# Fitting a minibinder to a PKD domain-containing protein

A tryptophan, followed directly by two tyrosines, marks a strand in our target, a PKD domain-containing protein from Actinomycetes. That strand and its neighboring helices form the site for a 63-residue minibinder.

Target sequence: MKKAMGERFDDSFRLWYYDNADHLEGPVTGTKASRIVEYTGFLQQALRDVSAWAEKGIRPNPSTRYELSGGQVAVPAKAAARRGVQPVVDLTANGADRIDVRAGETVTFKAEIQVPPGAGKVVSTEWDFRGEGAFDARPFGPVRRSVEVMTTFTYDTPGTYIAALRATAQRDGNAQTPFARMPNLGRARVTVH

Starting binder: RRRRRRYKMGIILVPFTDDDDDSERLERILEFAEDLADALDDDDDDDDDDVVVMIVLVSLSSS

Computed backbone of the complex, before any changes:
Amino acid sequence: MKKAMGERFDDSFRLWYYDNADHLEGPVTGTKASRIVEYTGFLQQALRDVSAWAEKGIRPNPSTRYELSGGQVAVPAKAAARRGVQPVVDLTANGADRIDVRAGETVTFKAEIQVPPGAGKVVSTEWDFRGEGAFDARPFGPVRRSVEVMTTFTYDTPGTYIAALRATAQRDGNAQTPFARMPNLGRARVTVH
Amino acid sequence: RRRRRRYKMGIILVPFTDDDDDSERLERILEFAEDLADALDDDDDDDDDDVVVMIVLVSLSSS
């Protein structure tokens, strides 16, 4: 039986895929923050985990599963199947990824946030309804690996908006530390007429 | 239908020791990482889209 490609046939390394992550060091500012997350927390977690692996034999979370389809990388939609360490954020506006509404109509946003098993818990959620990179933190309930949130927003001005939810996980569920914070984004497009 | 702008990053964790036997393992890991980076890199050379693939190797000597 021929083994599939990937790192799970050779337990010599781990590969963690990070969606929405830029390779530039430092804070992501401006409107880019609705599309890009910082990678510093990913690197901090990787350094901690590789150290524990080398020194104590504690294996890191499994490598991210991926497939190549049509020249593009595809990863599973669910965090437990995707693996790695990055939280997965599924955001919908009125139940869809893209909607058309009229100015003054209330949009219902729902998000499902899942941290891969062993990768920690959700410690913050932040919303940017207009794609301007201006995120406001909002309550999300208890610190857990899986979190669902729902909110509403009304757009008064016609335009196309990319609404974003930025969810951050932390391995120990510690919301107070600046270290090893692992963000991801969910986005929904709202065209307002 | 055009390419969507995607920012993607990979981090590879390698538990290294100061053992010469690890050099062949590292070489295979680097070959795998290079093949994966090639697979992630779109062969379309249109400069409009920033599909950025970065592989960061993290290794720590224990001695």

Every structure and outcome here is computed, and no affinity has been measured. The starting design has no reliable modelled placement on the target. A script picks each substitution and applies it to the running best.

## 1. V52->T

Q: Binder V52, in the second strand, has no dependable contacts yet. What does threonine do there?

A: Predicted binding stays about level. T52 finds no consistent partner, and the start remains the running best.

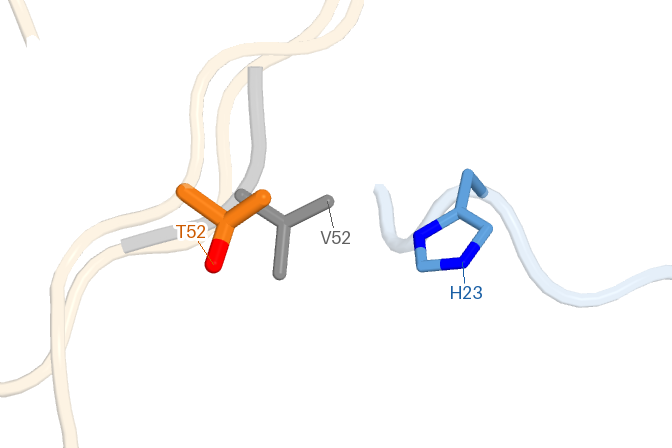
V52->T near target H23, with the old side chain gray, the new one orange and target residues blue. Here and below, any dashes link polar atoms that lie close in one sampled model; the text counts only contacts that most of the models share.

## 2. R25->K

Q: Binder R25 sits in the helix, also without a known partner. How does lysine compare?

A: The variant is neither a better nor a poorer predicted binder. The charge is conserved, the placement stays uncertain, and arginine is kept.

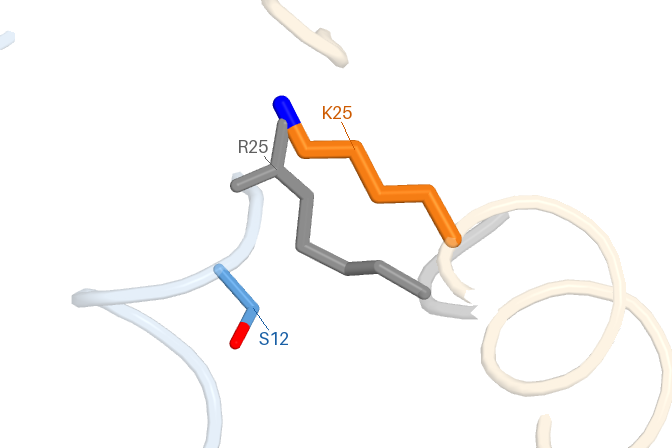
R25->K near target S12.

## 3. V58->L

Q: What happens when V58, in the second strand of the still unplaced binder, becomes leucine?

A: The prediction hardly moves. L58 rests against target A46 and L47, but this hydrophobic contact is apparently not enough, so valine stays.

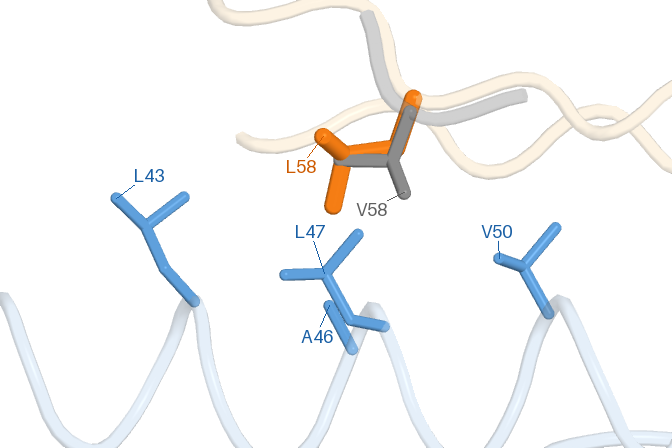
V58->L with target L43, A46, L47 and V50.

## 4. G10->I

Q: Binder G10, in the first strand, has no side chain and no established contacts. What comes of isoleucine?

A: This is a far better predicted binder, and it becomes the running best. I10 packs against target L15 and Y17. Glycine is flexible and a poor strand former, whereas beta-branched isoleucine favors strands, so it probably steadies the backbone while covering hydrophobic target surface.

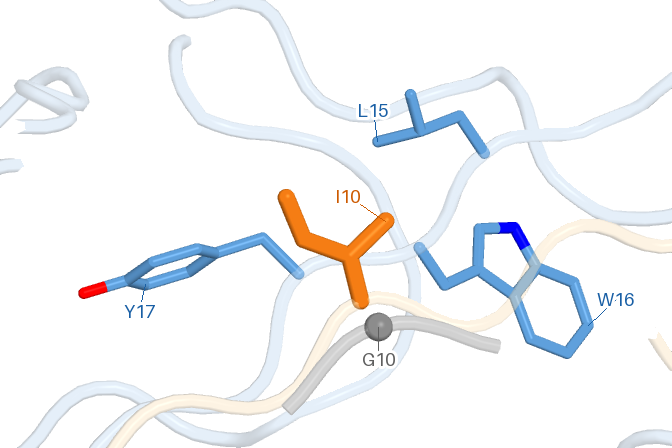
G10->I with target L15, W16 and Y17.

## 5. T17->L

Q: Binder T17, in the loop after the first strand, has no persistent target contact. How does leucine fare?

A: It is a comparable predicted binder. L17 reaches target A54 with no evident benefit, and threonine stays.

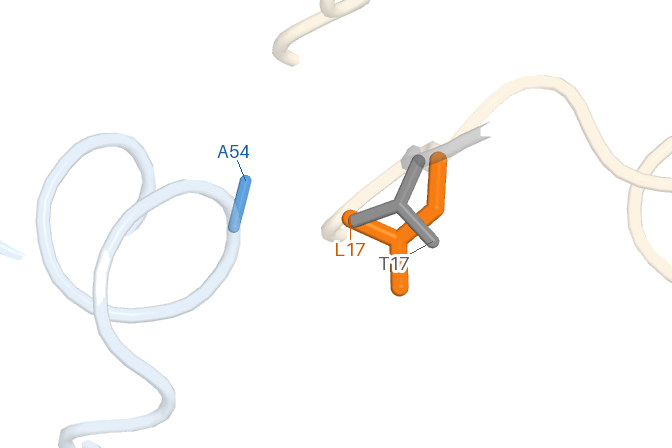
T17->L beside target A54.

## 6. R28->A

Q: In the binder's helix, R28 lies against target F9. What if it is trimmed to alanine?

A: Predicted binding is much the same. A28 only grazes F9, and binder K8 loses its hydrogen bond to target Y17 and its salt bridge to target D19. These contacts seem to contribute little. The running best keeps R28.

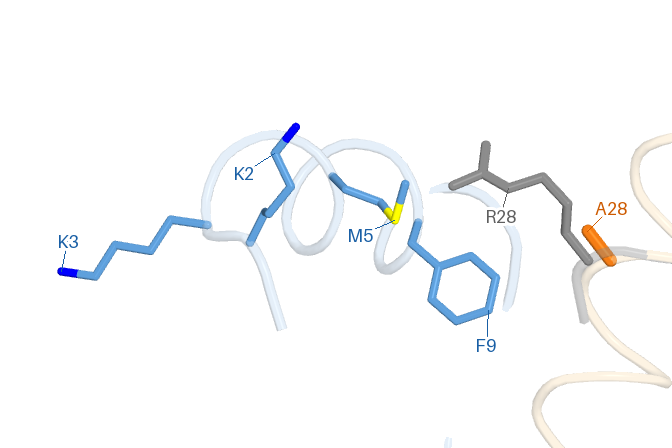
R28->A with target K2, K3, M5 and F9.

## 7. D42->Y

Q: Binder D42, farther along the helix, has no regular partner. What does an aromatic ring do here?

A: The result is an equivalent predicted binder, so D42 stays. Y42 just brushes target G70 and G71, which offer no side chains to pack against. The salt bridge from binder K8 to target D19 again disappears at no clear cost.

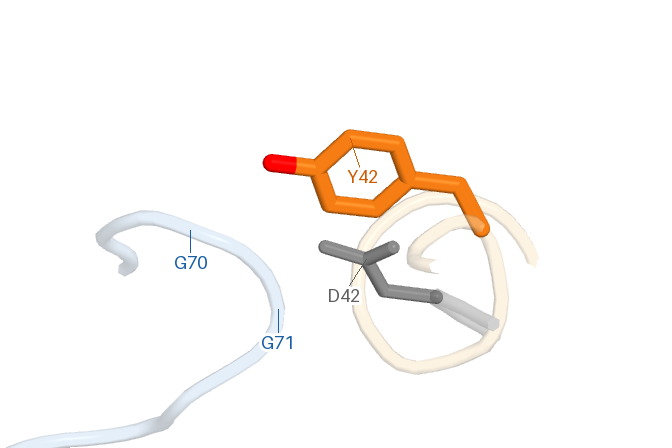
D42->Y near target G70 and G71.

## 8. K8->I

Q: Binder K8, in the first strand, hydrogen-bonds to target Y17, packs on Y17 and V73, pairs its charge with D19 and makes a backbone hydrogen bond with A21. How does isoleucine compare?

A: The variant is a better predicted binder and takes over as the running best. I8 retains the Y17 packing and the A21 backbone bond but gives up the rest. Elsewhere, binder R6 hydrogen-bonds to the backbone of target V73, and binder M9 meets target H23. Binder D49 leaves target Q72, while binder R4 nears the like-charged target R187.

A strand-favoring hydrophobic residue may be worth more here than lysine's polar contacts, which compete with water.

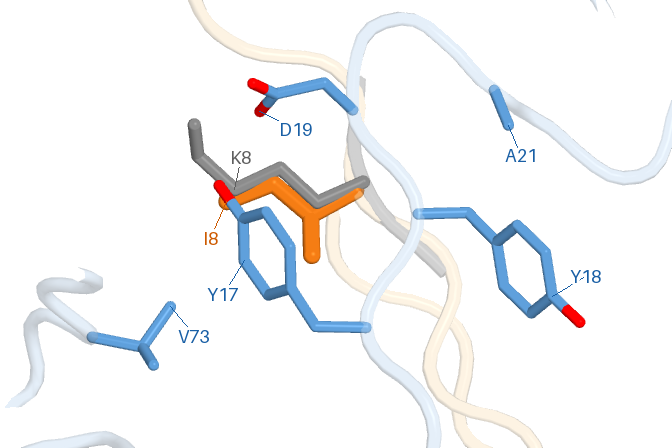
K8->I with target Y17, Y18, D19, A21 and V73.

## 9. A39->P

Q: Binder A39, in the helix, lightly touches target L68 and G71. What is the effect of proline?

A: It gives a poorer predicted binder and is dropped. P39 holds no consistent contact. Binder P15 loses target V50 and binder R6 loses a hydrogen bond to target Q72, although binder L36 gains target Y66 and binder D49 gains target Q72 and V73. Proline lacks the backbone NH that a helix needs, so it likely distorts this one and shifts the fit.

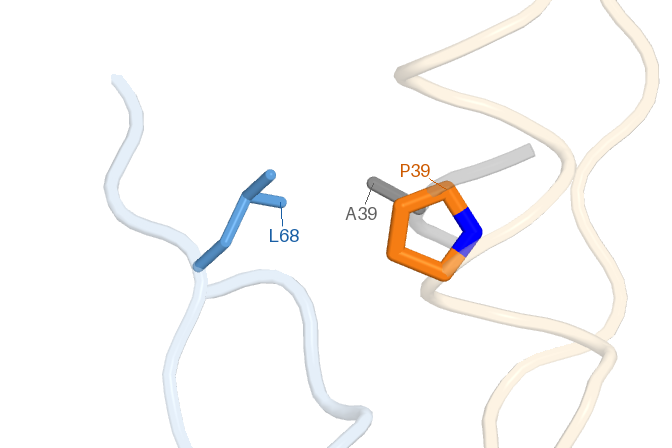
A39->P near target L68.

## 10. P15->I

Q: Binder P15, at the end of the first strand, nestles against target V50, W53 and A54. What about isoleucine there?

A: The variant is a far poorer predicted binder, and P15 stays. The model no longer places the binder with confidence. Both residues are nonpolar, so shape is the likely issue: proline's compact ring may fit beside W53 while fixing the backbone where the strand ends.

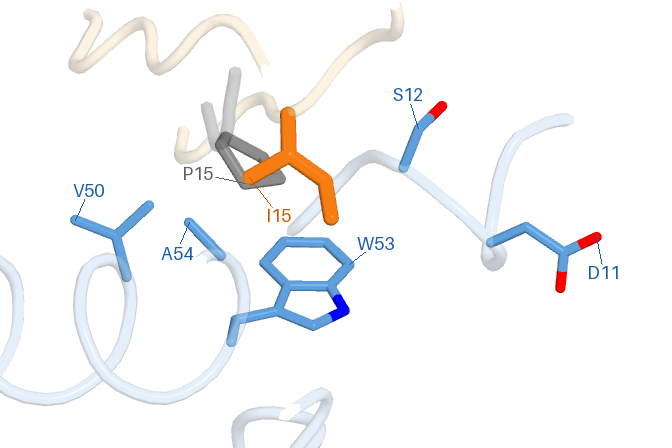
P15->I with target D11, S12, V50, W53 and A54.

## 11. I11->F

Q: In the first strand, binder I11 makes a backbone hydrogen bond with target W16 and packs on Y18 and F42. How does phenylalanine do?

A: Predicted binding is essentially unchanged. F11 keeps those contacts and adds target L43 and A46. Binder M9 gains target Y18, while binder R6 loses its bond to target Q72. There seems to be room for a ring but no reward for it, so I11 stays.

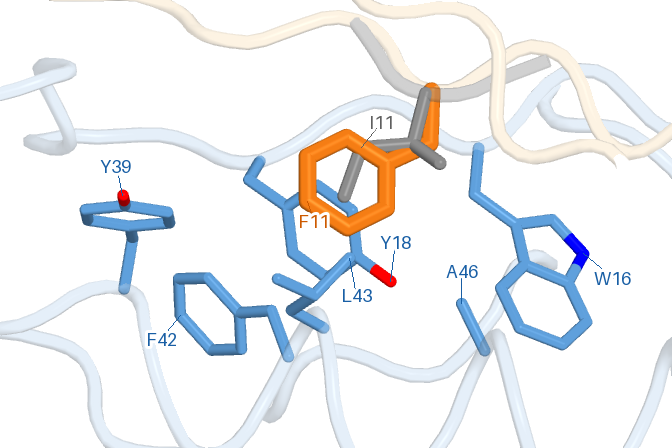
I11->F with target W16, Y18, Y39, F42, L43 and A46.

## 12. T17->Y

Q: In the running best, the binder's loop residue T17 now touches target A54. What does tyrosine bring?

A: A better predicted binder results, and Y17 is carried forward. It too packs on A54, while binder R6 loses its bond to target Q72. The contacts don't explain the gain, since leucine also reached A54 in an earlier background without helping. A broad, flat ring may cover this surface more fully.

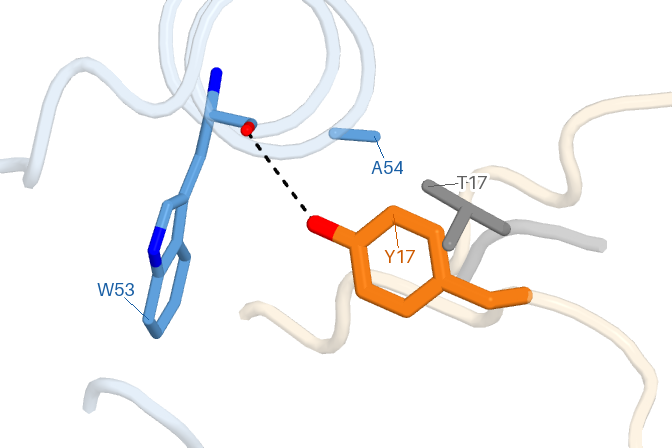
T17->Y with target W53 and A54.

## 13. R2->K

Q: Binder R2, in the N-terminal tail, has no lasting contact. Does lysine alter anything?

A: The two are similar predicted binders. K2 also stays clear of the target, and arginine is retained.

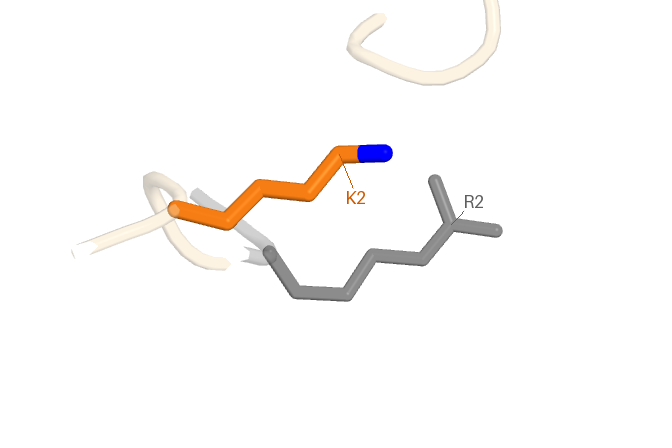
R2->K, with no target residue close enough to draw.

## 14. L36->V

Q: Binder L36 extends from the helix onto target L68. How does valine compare?

A: This variant is a far poorer predicted binder and is discarded. V36 still touches L68, and binder R1 moves away from the like-charged target R98, so the contacts alone don't account for the drop. Valine is shorter and less suited to helices, which may loosen the packing.

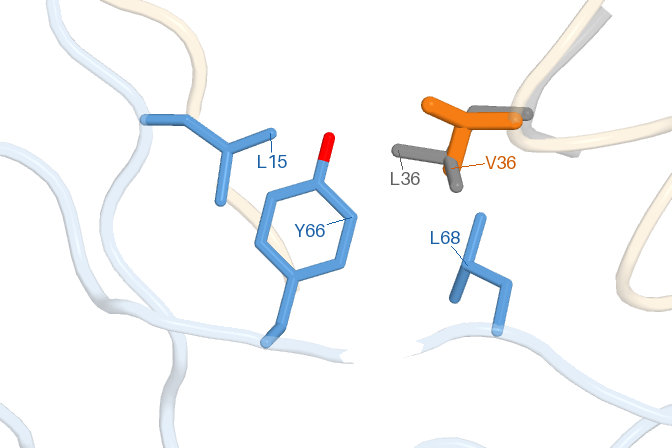
L36->V with target L15, Y66 and L68.

## 15. D45->N

Q: Binder D45, in the acidic loop after the helix, has no stable partner. What if it becomes neutral asparagine?

A: The prediction holds roughly steady. N45 finds no partner either, suggesting this charge matters little to the interface. D45 stays.

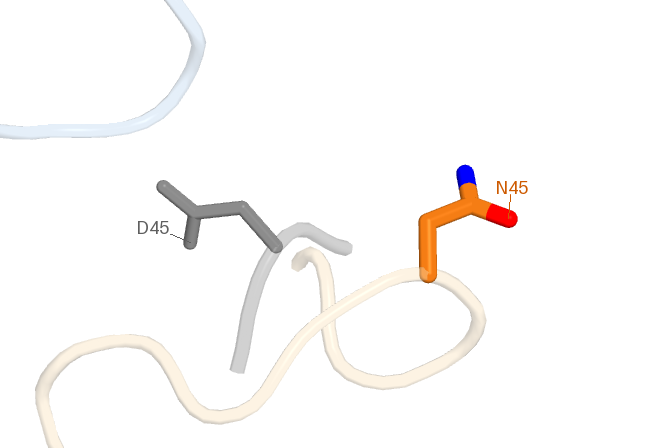
D45->N, with the old binder laid onto the new pose and no target residue close enough to draw.

## 16. V52->T

Q: Binder V52, in the second strand, now leans on target H23. What does threonine do in this setting?

A: It makes about as good a predicted binder, and valine is kept. T52 maintains the H23 contact, probably because the two side chains share a shape. Binder R1 parts from target R98.

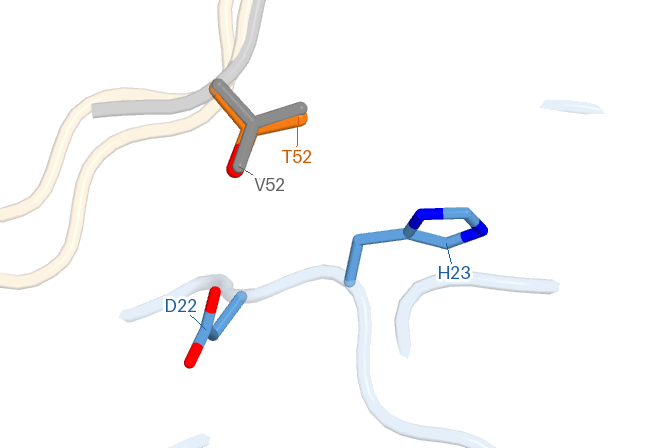
V52->T with target D22 and H23.

## 17. R1->H

Q: Binder R1, at the tip of the tail, lies near the similarly positive target R98. How does histidine fare?

A: Predicted binding shows no clear change, so R1 stays. H1 makes no sustained contact. Any repulsion was probably weak, as a flexible end can move aside.

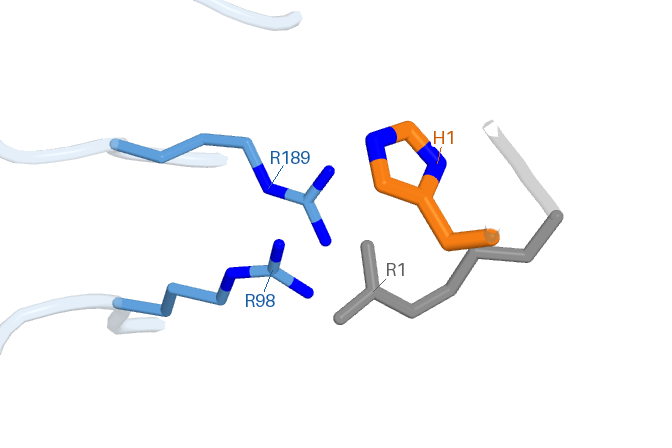
R1->H with target R98 and R189.

## The resulting design

The overall best carries K8->I/G10->I/T17->Y. It is a far better predicted binder than the start, with a confidently modelled interface.

Final binder: RRRRRRYIMIIILVPFYDDDDDSERLERILEFAEDLADALDDDDDDDDDDVVVMIVLVSLSSS

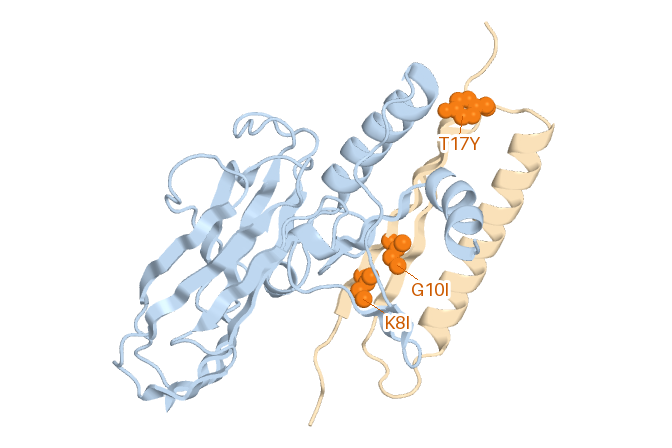
The final complex, with the target pale blue, the binder pale orange and the side chains that differ from the start as orange spheres.

## What this target wants

The predictions favor a hydrophobic strand paired with the target's own. Binder Y7, M9, I11 and L13 make backbone hydrogen bonds along the target from R14 to A21. Isoleucine is favored at binder positions 8 and 10, against target Y17 and L15, while position 11 accepts isoleucine or phenylalanine. Beyond that, the models prefer proline at 15, beside target V50, W53 and A54, and tyrosine at 17, over A54.

The binder's helix adds nonpolar support, with I29 and F32 on target F13 and with L36 and L40 on target L68. In the second strand, M54, V56 and V58 line the target helix from L43 to S51, though their individual worth is not established.

The predictions argue against glycine at 10, isoleucine at 15, valine at 36 and proline at 39. The substitutions tried in the tail and acidic loop make little difference, and an added contact is no guarantee of better predicted binding.